The target is the antibiotic biosynthesis monooxygenase of Formicincola oecophyllae.

Target sequence: MPANAFTVIAEFATAAPSFKGFLKACQQDAAASLAHEKGGCLAFEVLVPDTHPSLDQQQEIMTRTVILHEVYKNRDAFLAHSQTPHFSAFEEAVAAFGANRISIRYLTQQPPL

Starting minibinder sequence: SKEKKKILIELLESNIDSVEILKEKFKKLLELYKDSDMYESLKDSYQVAEENENDEEVFKDMKQQFKNFVRVLLKRQ

Computed backbone of the complex, before any changes:
């Protein structure tokens, strides 16, 4: 992991019938980002909520939620990502599936000790 | 094209009072966009409406989703 990698964490929710299609659109954006940004996208992970593996208490899972964890070589790589055709296609999918972006965070990876 | 735009406007303005009408309109959209990068998303959405045709909450959600797709496709025109 390069020092100071530019990281994005974004969270989206959909209605139940839209979830599977939206999840697939997120997976397509991930694959395109890893394949078509000339190494600028270092990671693009599509995550759904889960629970603690051993706590048996009734935990509410935030269903119909997708979390994107994206890592870019630097800020310029993220800006390049935002100008790709697959980024535009993802923005269209957000609109088409009625996904609501609950939050987005921009972060700087700190180097390991 | 102007022809696709007119069809999309008609679809957006249509009354969708039943699952049967919703499925009919989805099929029309699928046929019109069979070569589009949106085709697979449209097909997946049609399948949800088809598999859940007796669920009123799904019908309401899928009606809204149909209109969302039409609006996205109109913006492309």
């Amino acid at each position: 992991m390069p020092a100071n990698a530019f990281t994005v964490i974004a969270e989206f929710a959909t209605a139940a019938p839209s979830f599977k299609g939206f999840l697939k659109a997120c997976q397509q954006d991930a694959a395109a980002s890893l394949a078509h940004e000339k190494g600028g996208c270092l990671a693009f992970e599509v995550l759904v909520p889960d629970t603690h593996p051993s706590l048996d208490q009734q935990q509410e899972i935030m269903t119909r939620t997708v979390i994107l964890h994206e890592v870019y070589k630097n800020r310029d790589a993220f800006l390049a990502h935002s100008q790709t055709p697959h980024f535009s296609a993802f923005e269209e999918a957000v609109a088409a599936f009625g996904a609501n972006r609950i939050s987005i965070r921009y972060l700087t990876q700190q180097p390991p000790l | 094209s102007k022809e696709k735009k007119k069809i999309l406007i008609e679809l957006l303005e249509s009354n969708i009072d039943s699952v049967e009408i919703l499925k009919e309109k989805f099929k029309k959209l699928l046929e019109l966009y069979k070569d589009s990068d949106m085709y697979e998303s449209l097909k997946d959405s049609y399948q949800v409406a088809e598999e859940n045709e007796n669920d009123e909450e799904v019908f309401k959600d899928m009606k809204q989703q149909f209109k969302n797709f039409v609006r996205v496709l109109l913006k492309r025109q």

All structures and binding outcomes here are computed predictions, not experimental measurements.

Problem: The binder's Asp37 lies in a loop and makes no lasting contact with the target. Does alanine in place of Asp37 make the binder less effective?

Solution: Yes, predicted binding is far weaker, and the starting design stays. No reliable complex emerges. Contacts do not explain this, though the polar side chain may support the loop.

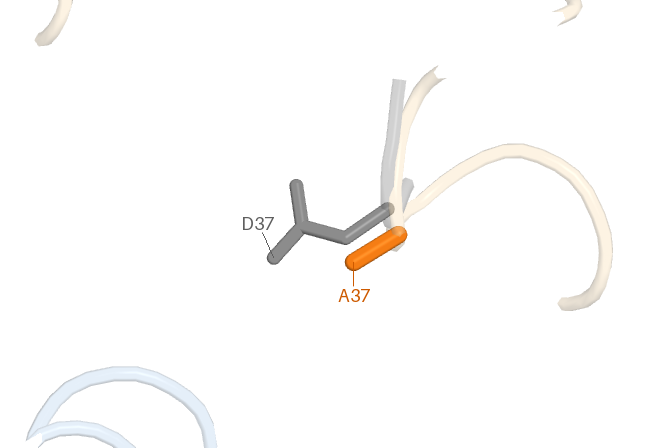
Alanine (orange) in place of binder Asp37 (gray), with no target residue (blue in these close-ups) near enough to draw. Each close-up shows one of several predicted models, with close polar atoms joined by dashes; the text goes by what most predictions agree on, which may be fewer bonds.

Problem: Phe69, in the binder's fourth helix, rests against target Ala96 and Phe97. How would binding shift with valine in its place?

Solution: It is predicted to weaken greatly, and the edit is dropped. The binder's placement becomes uncertain, probably because valine is too short to cover this hydrophobic patch.

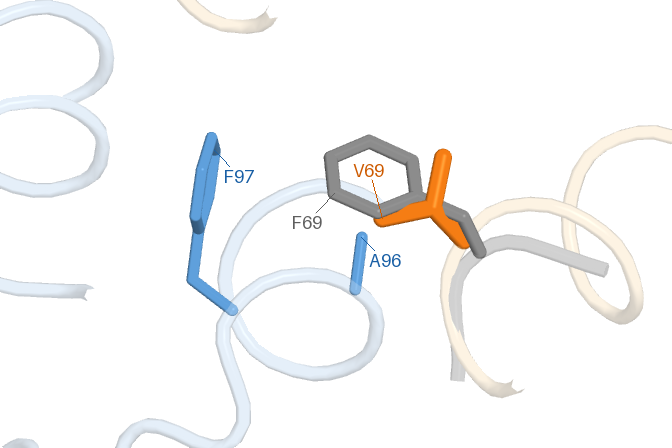
Valine in place of binder Phe69, beside target Ala96 and Phe97.

Problem: Asp44, in the binder's third helix, forms a salt bridge with target Lys24. With leucine in its place, is binding increased, decreased or unchanged?

Solution: Sharply decreased in the prediction, so Asp44 stays. No convincing bound arrangement appears. A branched side chain with no polar group may be ill suited to this spot beside a lysine.

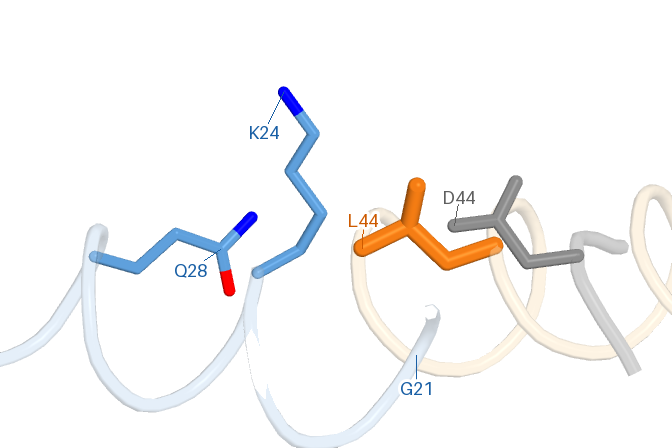
Leucine in place of binder Asp44, near target Gly21, Lys24 and Gln28.

Problem: Ser41, in the binder's third helix, touches target Phe97. How does a variant with leucine in its place compare with the starting design?

Solution: It is predicted to bind more tightly and becomes the best design so far. Leu41 reaches target Lys24 and Ala25 as well as Phe97, likely burying nonpolar surface that serine leaves open.

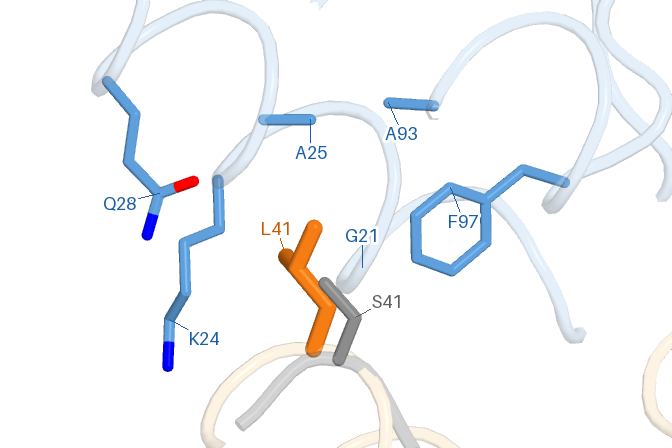
Leucine in place of binder Ser41, with target residues including Lys24, Ala25 and Phe97.

Problem: The binder's Leu41 now sits against target Lys24, Ala25 and Phe97. Does asparagine in its place make the binder less effective?

Solution: Yes, modelled binding is weaker, and leucine stays. Asn41 keeps only the contact with target Phe97. Its amide is near leucine in size but polar, which suggests that this site rewards hydrophobic character.

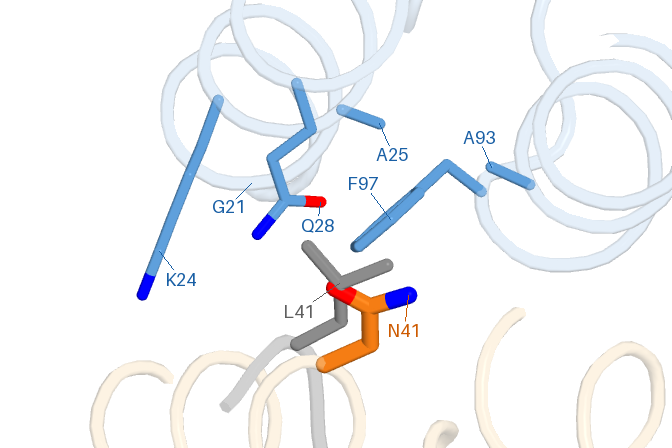
Asparagine in place of binder Leu41, with target residues including Lys24, Ala25 and Phe97.

Problem: Arg76, in the binder's fourth helix, lies against target Glu92 and forms a salt bridge with it. How would binding shift with lysine in place of Arg76?

Solution: It is expected to weaken greatly, so arginine remains. Lys76 keeps both the packing and the salt bridge, leaving the loss unexplained by contacts. Arginine's broad guanidinium group may offer better hydrogen-bond geometry.

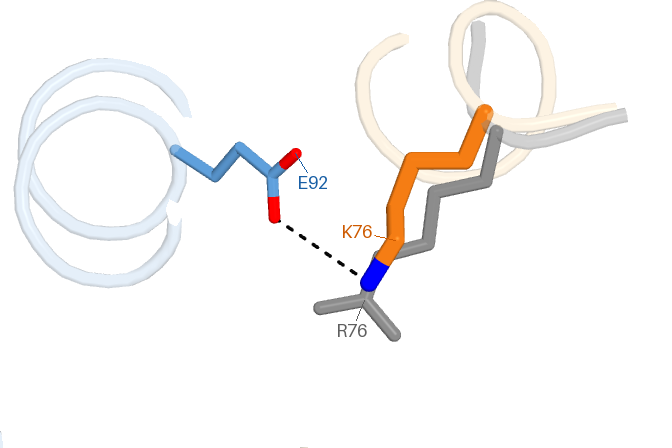
Lysine in place of binder Arg76, beside target Glu92.

Problem: This round returns to binder Leu41, which meets target Lys24, Ala25 and Phe97. With isoleucine in its place, is binding increased, decreased or unchanged?

Solution: Predicted binding is greatly decreased, and Leu41 is retained. The variant has no dependable position on the target. Isoleucine is just as large but branches next to the backbone, which may spoil the fit or strain the helix.

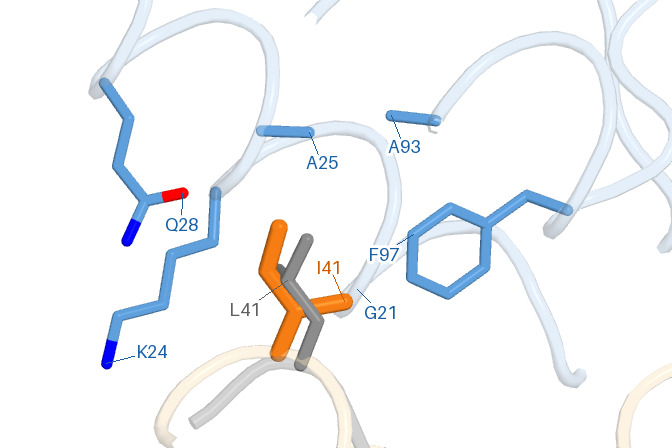
Isoleucine in place of binder Leu41, with target residues including Lys24, Ala25 and Phe97.

Problem: Gln65, in the binder's fourth helix, hydrogen-bonds to target Ser18 and leans on target Phe97. How does a variant with asparagine in its place compare with the best design so far?

Solution: It binds more tightly in the model, and Asn65 is carried forward with Leu41. Asn65 only grazes target Ser18, Ala96 and Phe97. Elsewhere, binder Met38 gains contact with target Glu92, binder Asp61 hydrogen-bonds to target Ser18, and binder Met62 regains its starting contact with target Pro17. The shorter side chain may let its neighbours settle closer.

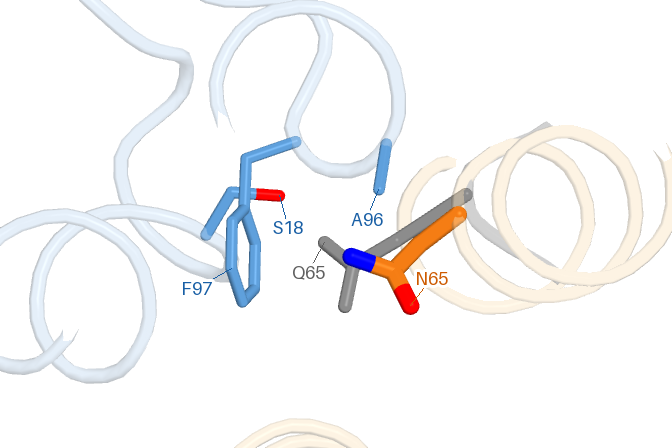
Asparagine in place of binder Gln65, near target Ser18, Ala96 and Phe97.

Problem: Glu40, in the binder's third helix, just brushes target Lys24 and Gln28. Does arginine in its place make the binder less effective?

Solution: Yes, far less effective by prediction, and the edit is discarded. No trustworthy complex results. A positive charge here may repel target Lys24.

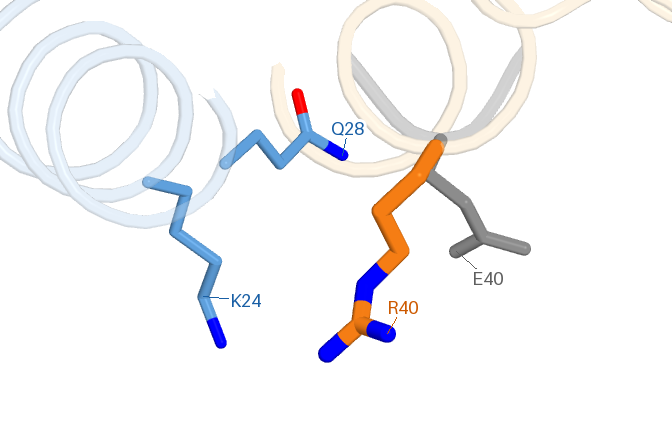
Arginine in place of binder Glu40, near target Lys24 and Gln28.

Problem: Binder Glu40 still lies at the edge of target Lys24 and Gln28. How would binding shift with lysine in its place?

Solution: Computed binding weakens greatly, so Glu40 stays. The bound arrangement is again uncertain. Two positive replacements faring alike suggest that charge matters here despite little direct contact.

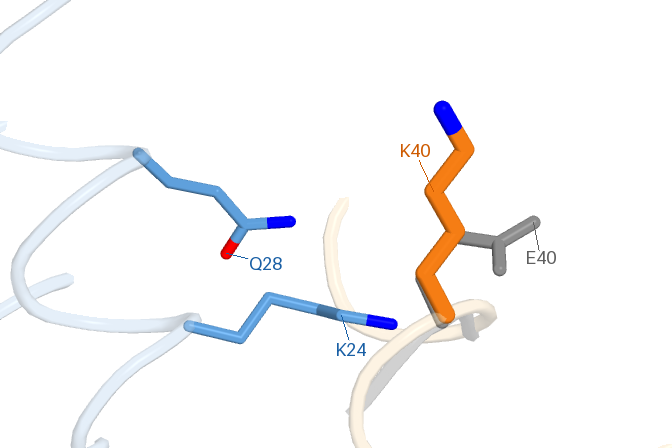
Lysine in place of binder Glu40, near target Lys24 and Gln28.

Problem: Met62, in the binder's fourth helix, presses against target Pro17. With leucine in its place, is binding increased, decreased or unchanged?

Solution: Decreased in the prediction, and methionine is kept. Leu62 has no consistent contact with the target, and binder Arg76 loses its packing against target Glu92. Methionine's longer, flexible chain probably reaches the proline ring more easily.

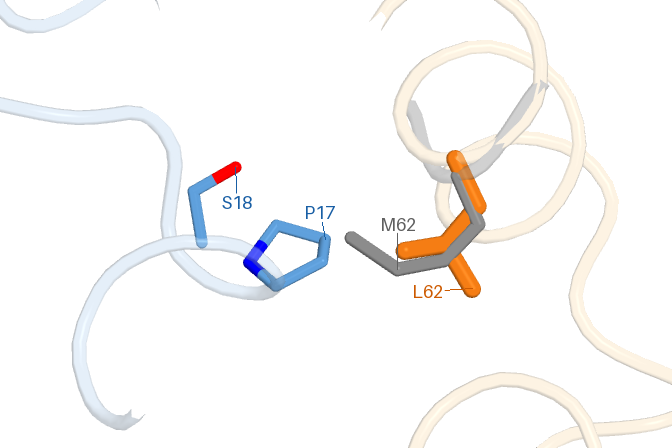
Leucine in place of binder Met62, near target Pro17 and Ser18.

Problem: The binder's loop residue Asp37 now lightly touches target Ala89. How does a variant with serine in its place compare with the best design so far?

Solution: It is predicted to bind more weakly and is set aside. Ser37 makes no lasting target contact, and binder Arg76 no longer packs against target Glu92. Aspartate may cap the start of the third helix, a job serine might only partly take over.

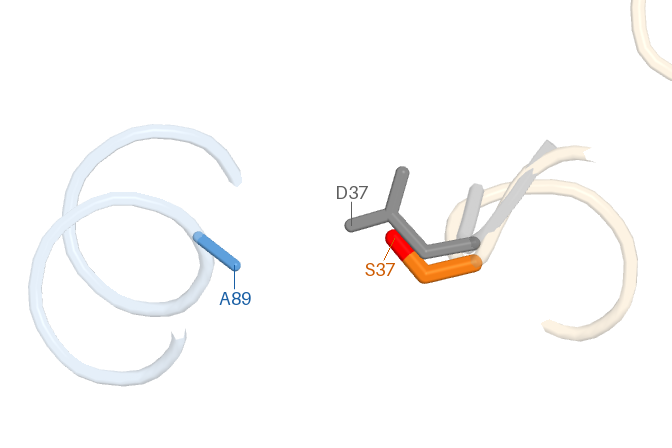
Serine in place of binder Asp37, near target Ala89.

Problem: Val48, in the binder's third helix, rests on target Pro17. Does threonine in its place make the binder less effective?

Solution: No, it is predicted to be more effective, and Thr48 joins Leu41 and Asn65. Thr48 only skims target Pro17. Binder Asp44 now meets target Gly21 and hydrogen-bonds to its backbone, while binder Asn65 hydrogen-bonds to target Ser18. Binder Asp44, Val72 and Arg76 lose packing against target Lys24, Ala96 and Glu92, respectively. Exchanging a methyl for a hydroxyl may allow a small shift whose new hydrogen bonds outweigh those losses.

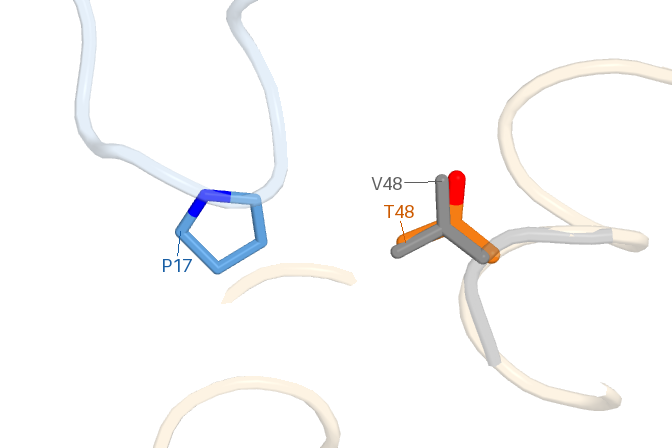
Threonine in place of binder Val48, beside target Pro17.

Problem: In this updated design, binder Asp37 still grazes target Ala89. How would binding shift with alanine in place of Asp37 now?

Solution: It is predicted to weaken greatly, as in the first round, and aspartate stays. Ala37 brushes target Gln28, binder Met38 loses contact with target Glu92, and binder Asp61 loses its hydrogen bonds to target Ser18. Alanine has no side-chain group to cap a helix, and the distant losses fit a structural role for this position.

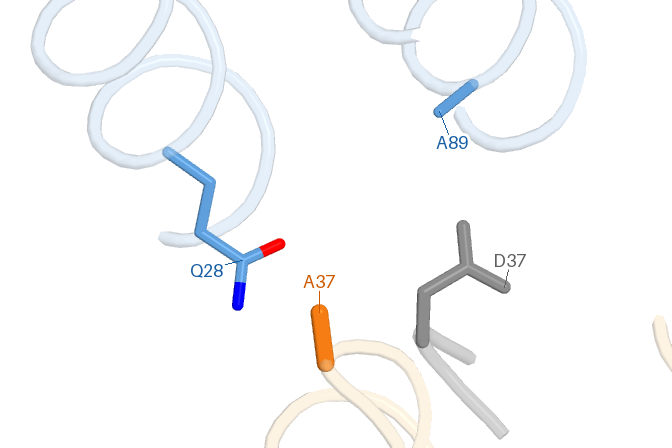
Alanine in place of binder Asp37, near target Gln28 and Ala89.

Problem: Binder Asp44 touches target Gly21, hydrogen-bonds to its backbone and forms a salt bridge with target Lys24. With glutamate in place of Asp44, is binding increased, decreased or unchanged?

Solution: About unchanged in the model, so Asp44 remains. Glu44 lies against target Lys20 and Gly21 and forms salt bridges with target Lys20 and Lys24. The added charge pairing may offset the lost backbone hydrogen bond.

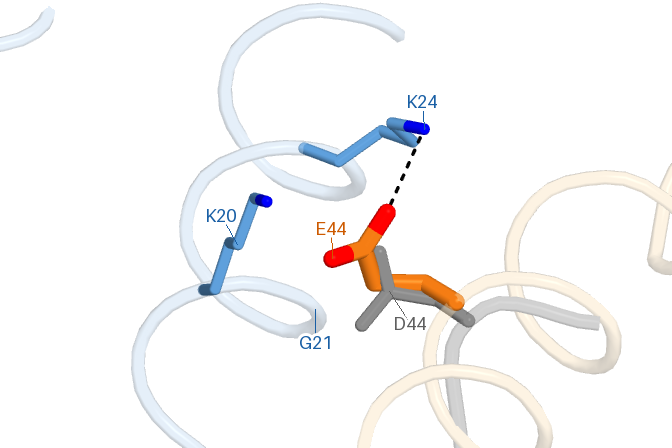
Glutamate in place of binder Asp44, near target Lys20, Gly21 and Lys24.

Problem: Asn68, in the binder's fourth helix, hydrogen-bonds to the backbone of target Ala95 and Ala96 and sits against the latter. How does a variant with lysine in place of Asn68 compare with the best design so far?

Solution: Its predicted binding is far weaker, and Asn68 is kept. The variant cannot be placed reliably. Lysine's long, charged chain probably cannot reproduce the compact amide's hydrogen bonds.

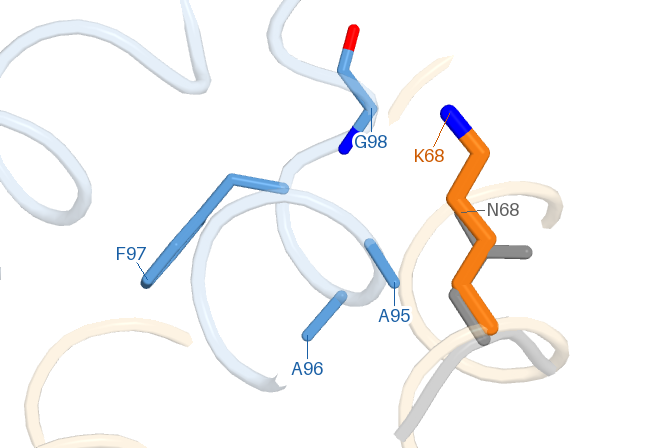
Lysine in place of binder Asn68, overlaid on the earlier design's pose, near target Ala95, Ala96, Phe97 and Gly98.

Problem: Binder Asp44 still engages target Gly21 through packing and a backbone hydrogen bond, and target Lys24 through a salt bridge. Does tyrosine in place of Asp44 make the binder less effective?

Solution: No, it is predicted to be about equally effective, and Asp44 stays. Tyr44 lies across target Lys20, Gly21 and Lys24. Its broad ring with a polar tip may make up for the lost bonds in a way leucine cannot.

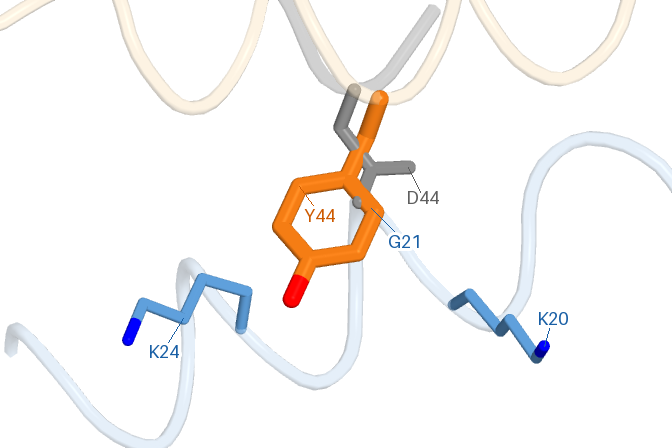
Tyrosine in place of binder Asp44, near target Lys20, Gly21 and Lys24.

The best design overall has leucine in place of Ser41, threonine in place of Val48 and asparagine in place of Gln65. It is predicted to bind far better than the starting design, with a confidently modelled interface.

Final sequence: SKEKKKILIELLESNIDSVEILKEKFKKLLELYKDSDMYELLKDSYQTAEENENDEEVFKDMKQNFKNFVRVLLKRQ

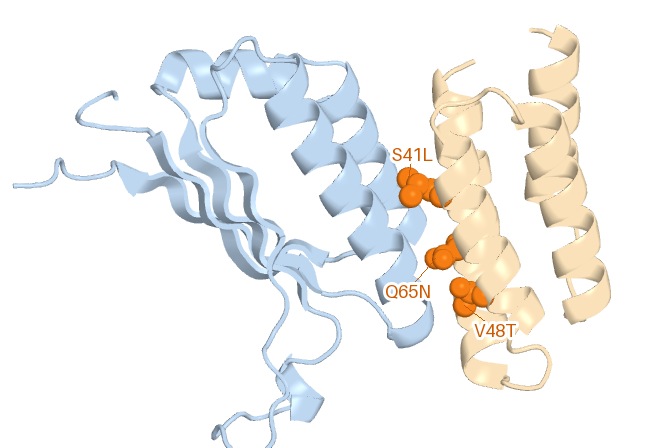
The whole final complex, with the target pale blue, the binder pale orange and side chains that differ from the start as orange spheres.

Against this target, the predictions favor hydrophobic cover for two patches. Binder Leu41 and Phe69 cover the area around target Phe97, while binder Val58 and Met62 meet target Pro17. Shape appears to matter as much as hydrophobicity, with leucine preferred at 41, the aromatic ring at 69 and methionine at 62.

Around these patches they favor well-placed polar groups. Binder Asp61 and Asn65 hydrogen-bond to target Ser18, binder Asn68 holds the backbone of target Ala95 and Ala96, and binder Arg76 pairs with target Glu92, which binder Met38 and Val72 also touch. Binder position 44 accepts aspartate, glutamate or tyrosine. Binder Asp37, Glu40 and Thr48 are preferred even though they hardly touch the target.

The predictions argue against giving the binder a positive charge at 40, lysine at 68 or 76, alanine or serine at 37, or a small polar residue at 41. They also disfavor hydrophobic side chains that seem to fit poorly: isoleucine at 41, leucine at 44 or 62, and valine at 69.